Engineer: The target is a putative pre-16S rRNA nuclease from a Chloroflexota bacterium: MRYLALDVGNKRVGVAVGSSEARIATPLTVIERTSVEQDAARILAIAREYEVEQIIVGLPRNADNSTSEQETLTRAYSAQLESALHLPITFYDERYSTSAALAQQRTRGVNEKRGRATLDANAAAVILQDFLDKLDVEG

The starting design is a 71-residue minibinder: MSRRKRRRSLKQLKEIIDFAEPFKKRGAPASEEADKILEKMKEALKNGASHEEAKSLIKEYRSIMWELILQ

This is the structural model for those sequences.
Amino acid sequence: MRYLALDVGNKRVGVAVGSSEARIATPLTVIERTSVEQDAARILAIAREYEVEQIIVGLPRNADNSTSEQETLTRAYSAQLESALHLPITFYDERYSTSAALAQQRTRGVNEKRGRATLDANAAAVILQDFLDKLDVEG
Amino acid sequence: MSRRKRRRSLKQLKEIIDFAEPFKKRGAPASEEADKILEKMKEALKNGASHEEAKSLIKEYRSIMWELILQ
């Protein structure tokens, strides 16, 4: 099965791709958010190119299981995307990933413009790689 | 070793290569280590490597990509 992972931010969406066959997540690109319709069109084009069957969206959650504002915003945006994409979306709890690795990606100081864009796609790849790794454990 | 295992691992090599090619075209950061392993994977696919050879290359590439992502 082929997957597309999204790391949803307020201004940008990090994108990664991978499959249960390859079992390697690849950071792909960053989408600058405009409208849900335009965002969905760009995501759908990528999904078609890589023959994606399912979308994975990382959920930023508090360590104590409380609902954060970011989780609420991510769920709302994802619901609108799902409506436009007609592809199933599965949420992935970021607390169960290698949380230190994901946090390090999001806070790392690199060249501001270029490094920030690379980090957003890398964060999506971390989410997807952790998801792919857990498929083996559950099998 | 079963032909099914070998065919599956060669399919994995092809799929990894197929994902990596568009990523490079989009100007993503390159790693000489990752590129070197990708070339070995291409040669292994071309020459019909054993399951063990393919699995070893996949494991090495995954490790390099993970380190690159975490830098």
């Amino acid at each position: 099965m082929r997957y597309l992972a999204l790391d949803v931010g307020n201004k940008r969406v990090g994108v990664a791709v991978g499959s249960s066959e390859a079992r390697i997540a690849t950071p792909l690109t960053v989408i600058e958010r405009t409208s849900v319709e335009q965002d969905a069109a760009r995501i759908l084009a990528i999904a078609r190119e890589y023959e994606v069957e399912q979308i994975i969206v990382g959920l930023p959650r508090n360590a104590d299981n409380s609902t954060s504002e970011q989780e609420t915003l991510t769920r709302a945006y994802s619901a609108q995307l799902e409506s436009a994409l007609h592809l199933p979306i599965t949420f992935y709890d970021e607390r169960y990933s290698t949380s230190a690795a994901l946090a390090q990606q999001r806070t790392r100081g690199v060249n501001e413009k270029r490094g920030r864009a690379t980090l957003d796609a890398n964060a999506a790849a971390v989410i997807l790689q952790d998801f792919l790794d857990k498929l083996d454990v559950e099998g | 070793m079963s032909r099914r295992k070998r065919r599956r691992s060669l399919k994995q090599l092809k799929e990894i290569i197929d994902f990596a090619e568009p990523f490079k075209k989009r100007g993503a950061p390159a790693s000489e280590e990752a590129d070197k392993i990708l070339e070995k994977m291409k040669e292994a696919l071309k020459n019909g490597a054993s399951h063990e050879e393919a699995k070893s290359l996949i494991k090495e590439y995954r490790s390099i990509m993970w380190e690159l992502i975490l830098q």

How does it sit?

Analyst: The binder's first helix lays F19 across target V17, G18 and Y50, while binder E15 pairs with target R2. On the third helix, binder Y61 and R62 meet target I24, and binder W66 and I69 rest against the target helix spanning N122 to Q129. All structures and outcomes here are computed, with no experimental confirmation.

Engineer: Could K11->H give the binder a tighter hold on the target?

Analyst: No, the predicted hold stays similar. Lysine and histidine both rest on target E21 from the first helix, and the mutant brings binder E15 near that like charge. K11 stays.

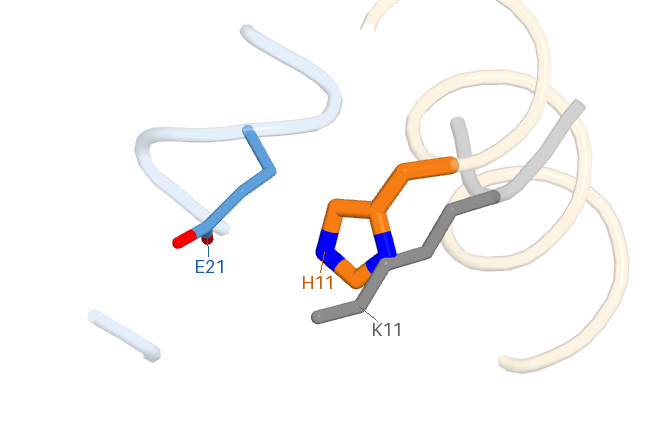
K11->H beside target E21, with the old side chain gray, the new one orange and target residues blue. These views use one predicted model apiece and draw its polar contacts as dashes; a bond that most other predictions lack is treated as absent in the text.

Engineer: Is the R3->E mutant an upgrade or a downgrade for binding?

Analyst: Neither; a predicted sideways move. This early first-helix position makes no lasting target contact with either charge.

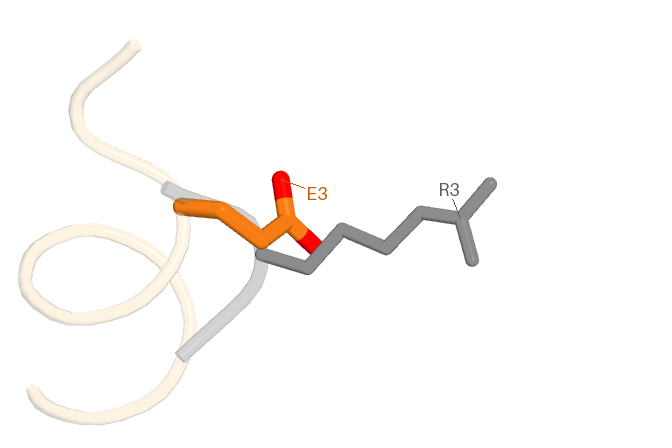
R3->E, with no target residue near enough to draw.

Engineer: Does I69->E make this a weaker binder?

Analyst: Yes, it is predicted to be weaker. The isoleucine nestles against target P27, N122 and A125, whereas the mutant cannot be placed reliably. Burying a charge on that largely nonpolar patch is probably costly.

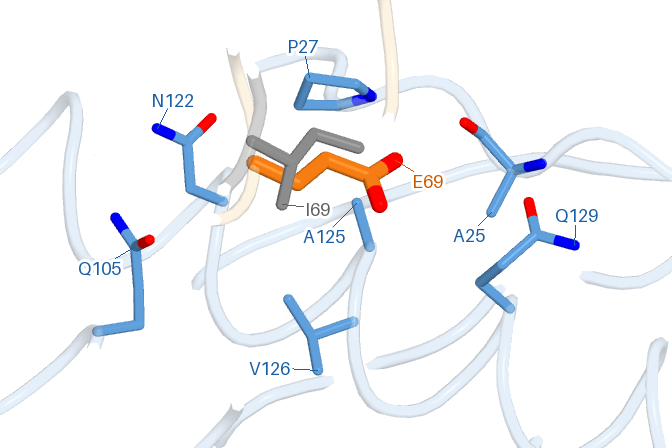
I69->E among target residues including P27, N122 and A125.

Engineer: Could Q71->Y weaken the interaction?

Analyst: Unlikely; it is expected to stay similar. The binder's terminal residue trades a backbone hydrogen bond with target R108 for one with target R114, so its side chain may matter little.

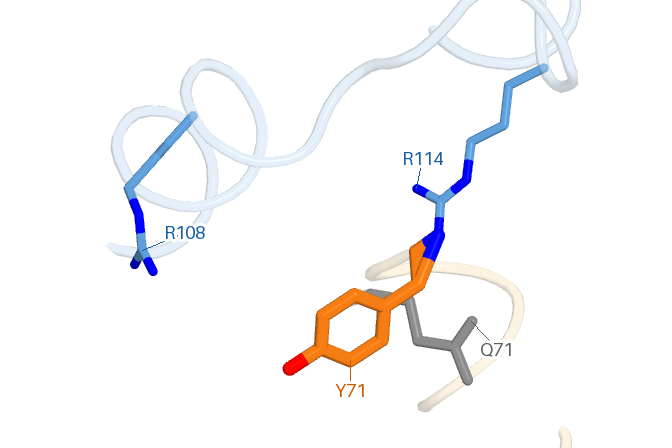
Q71->Y with target R108 and R114.

Engineer: Could R62->V tighten the hold?

Analyst: No, the modelled hold is looser. The arginine lies against target I24 and forms a salt bridge with target D133. The mutant's placement is uncertain, but valine lacks both the reach and the charge for that bridge, which may explain the loss.

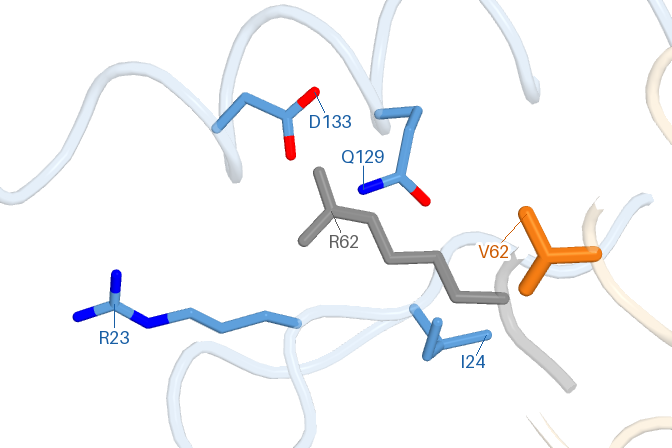
R62->V with target R23, I24, Q129 and D133.

Engineer: Is I69->V an upgrade or a downgrade?

Analyst: Neither, by prediction. Valine keeps target P27 and N122, loses A125 and adds a backbone hydrogen bond to target Q105. The site seems to accept a smaller nonpolar group more readily than a charge. The starting design remains the best design so far.

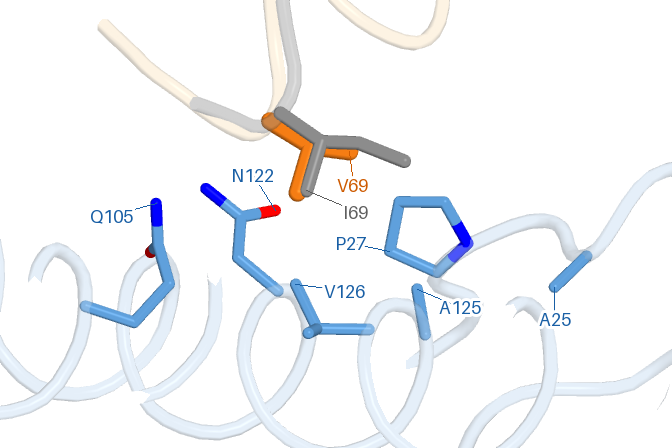
I69->V among target residues including P27, Q105, N122 and A125.

Engineer: Does Q12->W make the binder weaker?

Analyst: No, it is predicted to bind more strongly. On the first helix, glutamine touches target E21 and hydrogen-bonds to its backbone. Tryptophan gives up that bond but covers both E21 and A22 in the target loop. Binder I58 also gains contact with target I24, and binder R62 with target Q129. The broad ring may help seat both helices. W12 joins the best design so far.

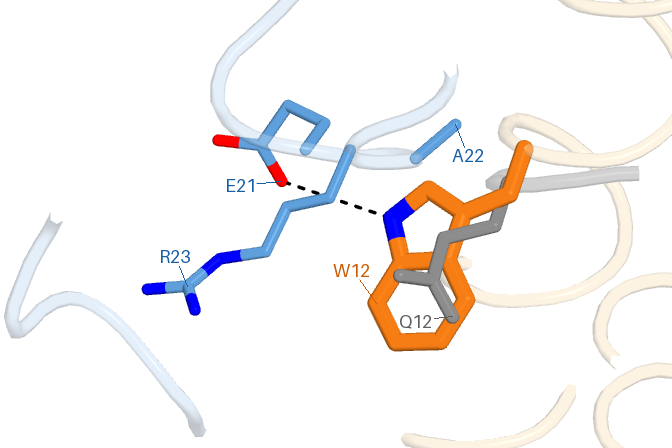
Q12->W with target E21, A22 and R23.

Engineer: Could Y61->R weaken that design's interaction?

Analyst: Yes, the predicted weakening is large. Tyrosine leans on target I24, and with arginine no dependable arrangement emerges. That nonpolar loop residue presumably suits an aromatic face better than a charged group.

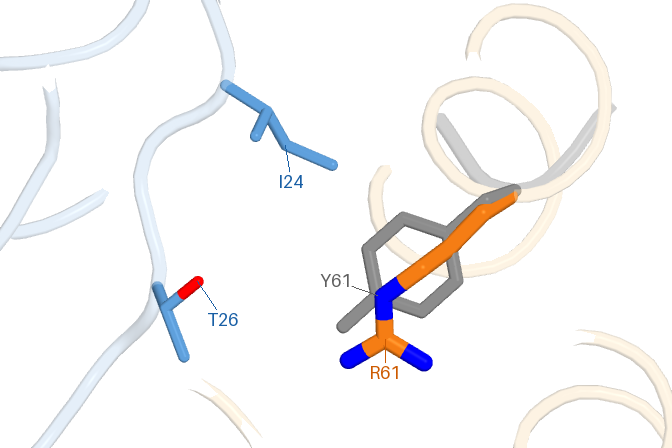
Y61->R with target I24 and T26.

Engineer: Could F19->I give a tighter hold?

Analyst: No, the computed hold stays similar. Phenylalanine touches target R2, V17, G18, T26 and Y50; isoleucine retains only G18. Binder I58 leaves target I24, but binder R62 gains a hydrogen bond to the backbone of target R23, and binder I69 meets target A125. Those gains may compensate. F19 stays.

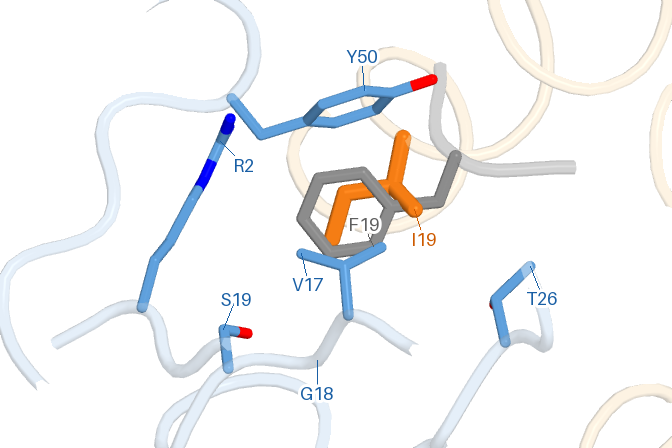
F19->I with target R2, V17, G18, S19, T26 and Y50.

Engineer: Is E15->F an upgrade or a downgrade?

Analyst: A large predicted downgrade. Glutamate makes a salt bridge with target R2 and a hydrogen bond to target S19. A phenyl ring can supply neither, a plausible reason why the mutant has no trustworthy placement.

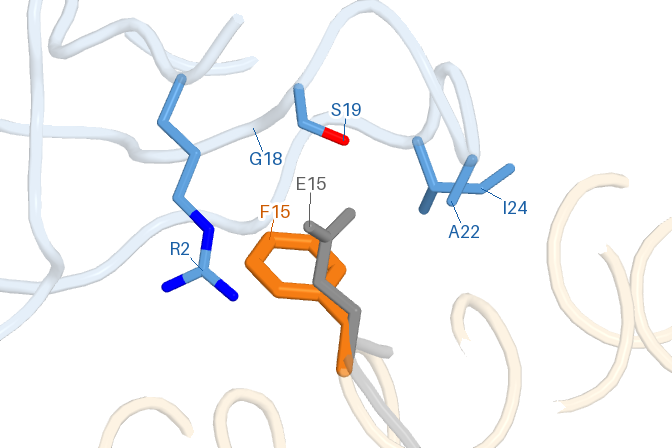
E15->F laid onto the earlier design's pose, with target residues including R2 and S19.

Engineer: Does E15->W make a weaker binder?

Analyst: Yes, far weaker in the prediction, again with an uncertain arrangement. A larger ring apparently cannot replace the carboxylate's pairing with target R2 and S19.

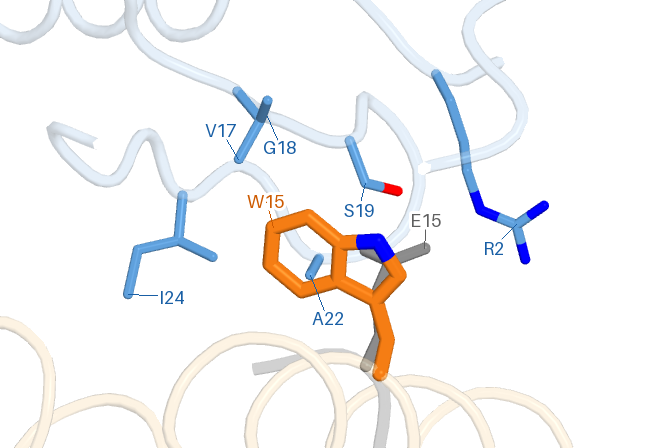
E15->W among target residues including R2, S19 and I24.

Engineer: Could F23->A weaken the interaction?

Analyst: Unlikely; it is expected to strengthen it. The first-helix phenylalanine touches target P27 and L28, while alanine keeps only L28. Binder P29 now reaches target P27 and binder I69 adds target A125 and V126, though binder Q71 loses its backbone hydrogen bond with target R108. Removing bulk may let neighbors settle closer. The best design so far now carries W12 and A23.

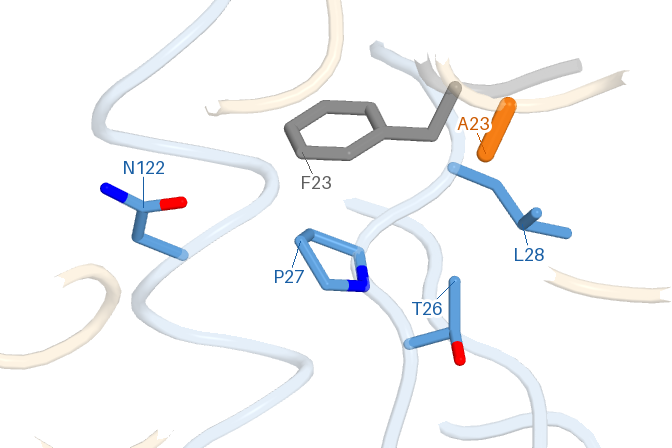
F23->A with target T26, P27, L28 and N122.

Engineer: Could P29->G tighten the hold?

Analyst: No, the predicted hold is much the same. The loop proline rests on target P27 and T118, whereas glycine only grazes P27. Those contacts appear dispensable, but the mutation is not kept.

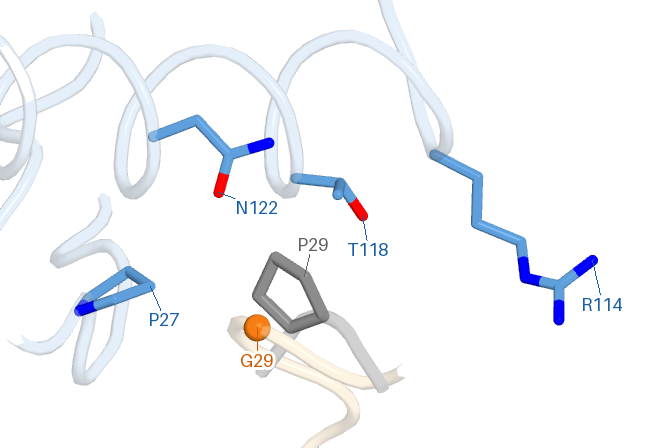
P29->G with target P27, R114, T118 and N122.

Engineer: Is P22->A an upgrade or a downgrade?

Analyst: A predicted upgrade. Proline only brushes target Y50, while alanine sits against it. Binder R26 gains target T29, and binder L70 and Q71 gain backbone hydrogen bonds with target R108. Binder P29 loses target P27, and binder I69 loses target V126. Alanine restores a backbone NH within the first helix, which may improve its shape. Binder A22 is carried forward with W12 and A23.

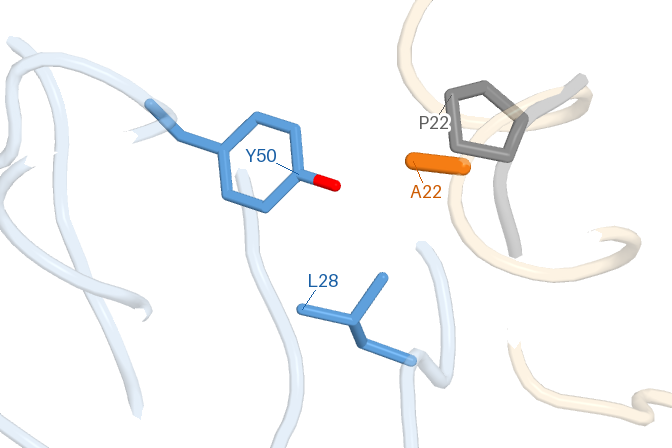
P22->A with target L28 and Y50.

Engineer: Does L68->F make the binder weaker?

Analyst: No, predicted binding is about unchanged. Both side chains merely skim target N122 from the third helix. Binder L70 and Q71 lose their backbone hydrogen bonds with target R108, at no evident cost. L68 stays.

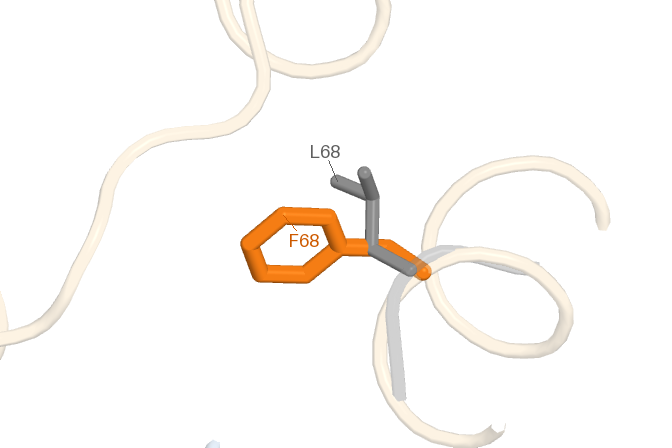
L68->F, with no target residue close enough to show.

Engineer: Could K11->R weaken the interaction?

Analyst: Unlikely; the modelled interaction stays similar. In the best design so far, K11 has no persistent target contact, and arginine finds none either.

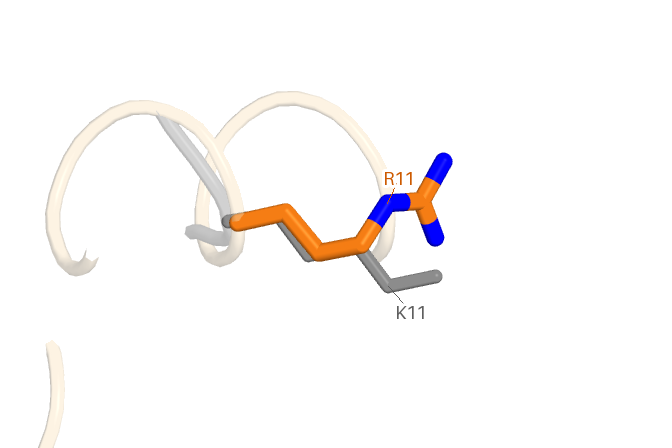
K11->R, with no target residue within drawing range.

Engineer: Could F19->Y give a tighter hold?

Analyst: No, a similar hold is predicted. Tyrosine keeps target V17, G18, T26 and Y50 but loses R2, and binder E15 loses its salt bridge to that arginine. The contacts don't explain why this costs so little. F19 stays.

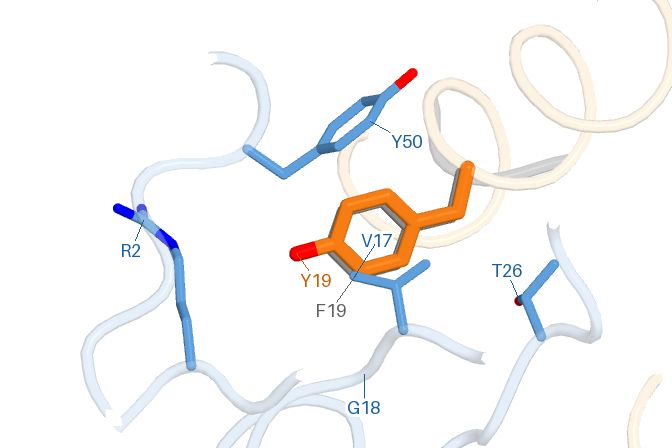
F19->Y with target R2, V17, G18, T26 and Y50.

Engineer: Is E15->A an upgrade or a downgrade?

Analyst: A steep predicted downgrade. Alanine scarcely reaches target R2 and S19. Binder M65 also loses target P27, and binder Q71 its backbone hydrogen bond with target R108. Since small and large replacements both suffer, losing glutamate's polar contacts is a likelier cause than crowding, though F19->Y suggests the salt bridge alone is not the explanation.

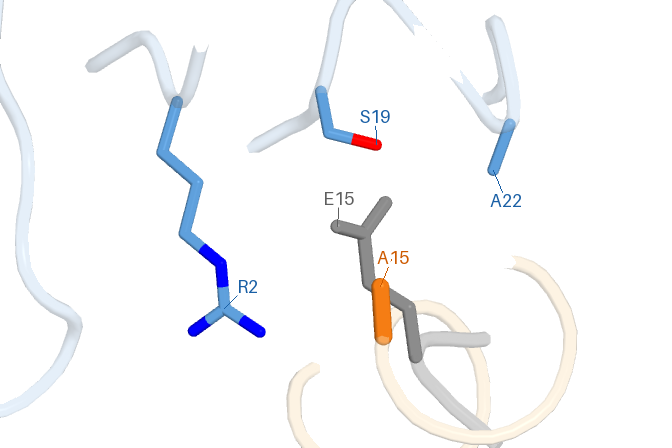
E15->A with target R2, S19 and A22.

Engineer: Which design is best overall?

Analyst: The one combining Q12->W, F23->A and P22->A, predicted to bind far better than the start, with a confidently modelled interface: MSRRKRRRSLKWLKEIIDFAEAAKKRGAPASEEADKILEKMKEALKNGASHEEAKSLIKEYRSIMWELILQ

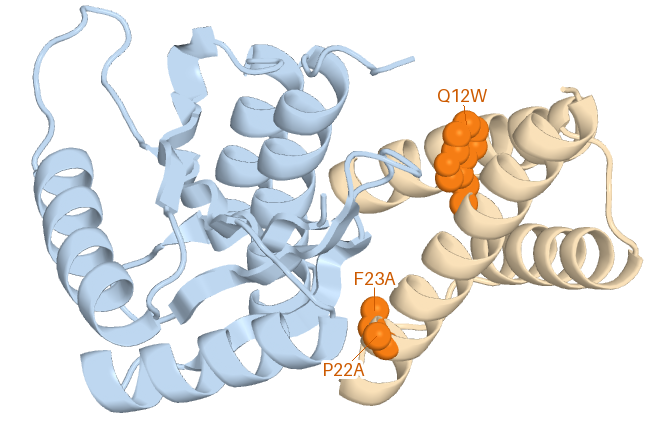
The final complex, with the target pale blue, the binder pale orange and the side chains from Q12->W, P22->A and F23->A as orange spheres.

Engineer: What does this target want from a binder?

Analyst: On the binder's first helix, the predictions favor a broad ring at 12 over target E21 and A22, glutamate at 15 facing target R2 and S19, and small, helix-friendly alanines at 22 and 23 against target Y50 and L28. Binder position 19 accepts phenylalanine, tyrosine or isoleucine.

On the third helix, they favor tyrosine at 61 against target I24, arginine at 62 reaching target D133, and a nonpolar isoleucine or valine at 69 beside target P27. The mutations tried at binder positions 3, 11, 29, 68 and 71 make little difference.

The predictions argue against stripping the charge from binder 15 or 62, putting arginine at 61 or glutamate at 69, and keeping proline at 22 or a bulky ring at 23.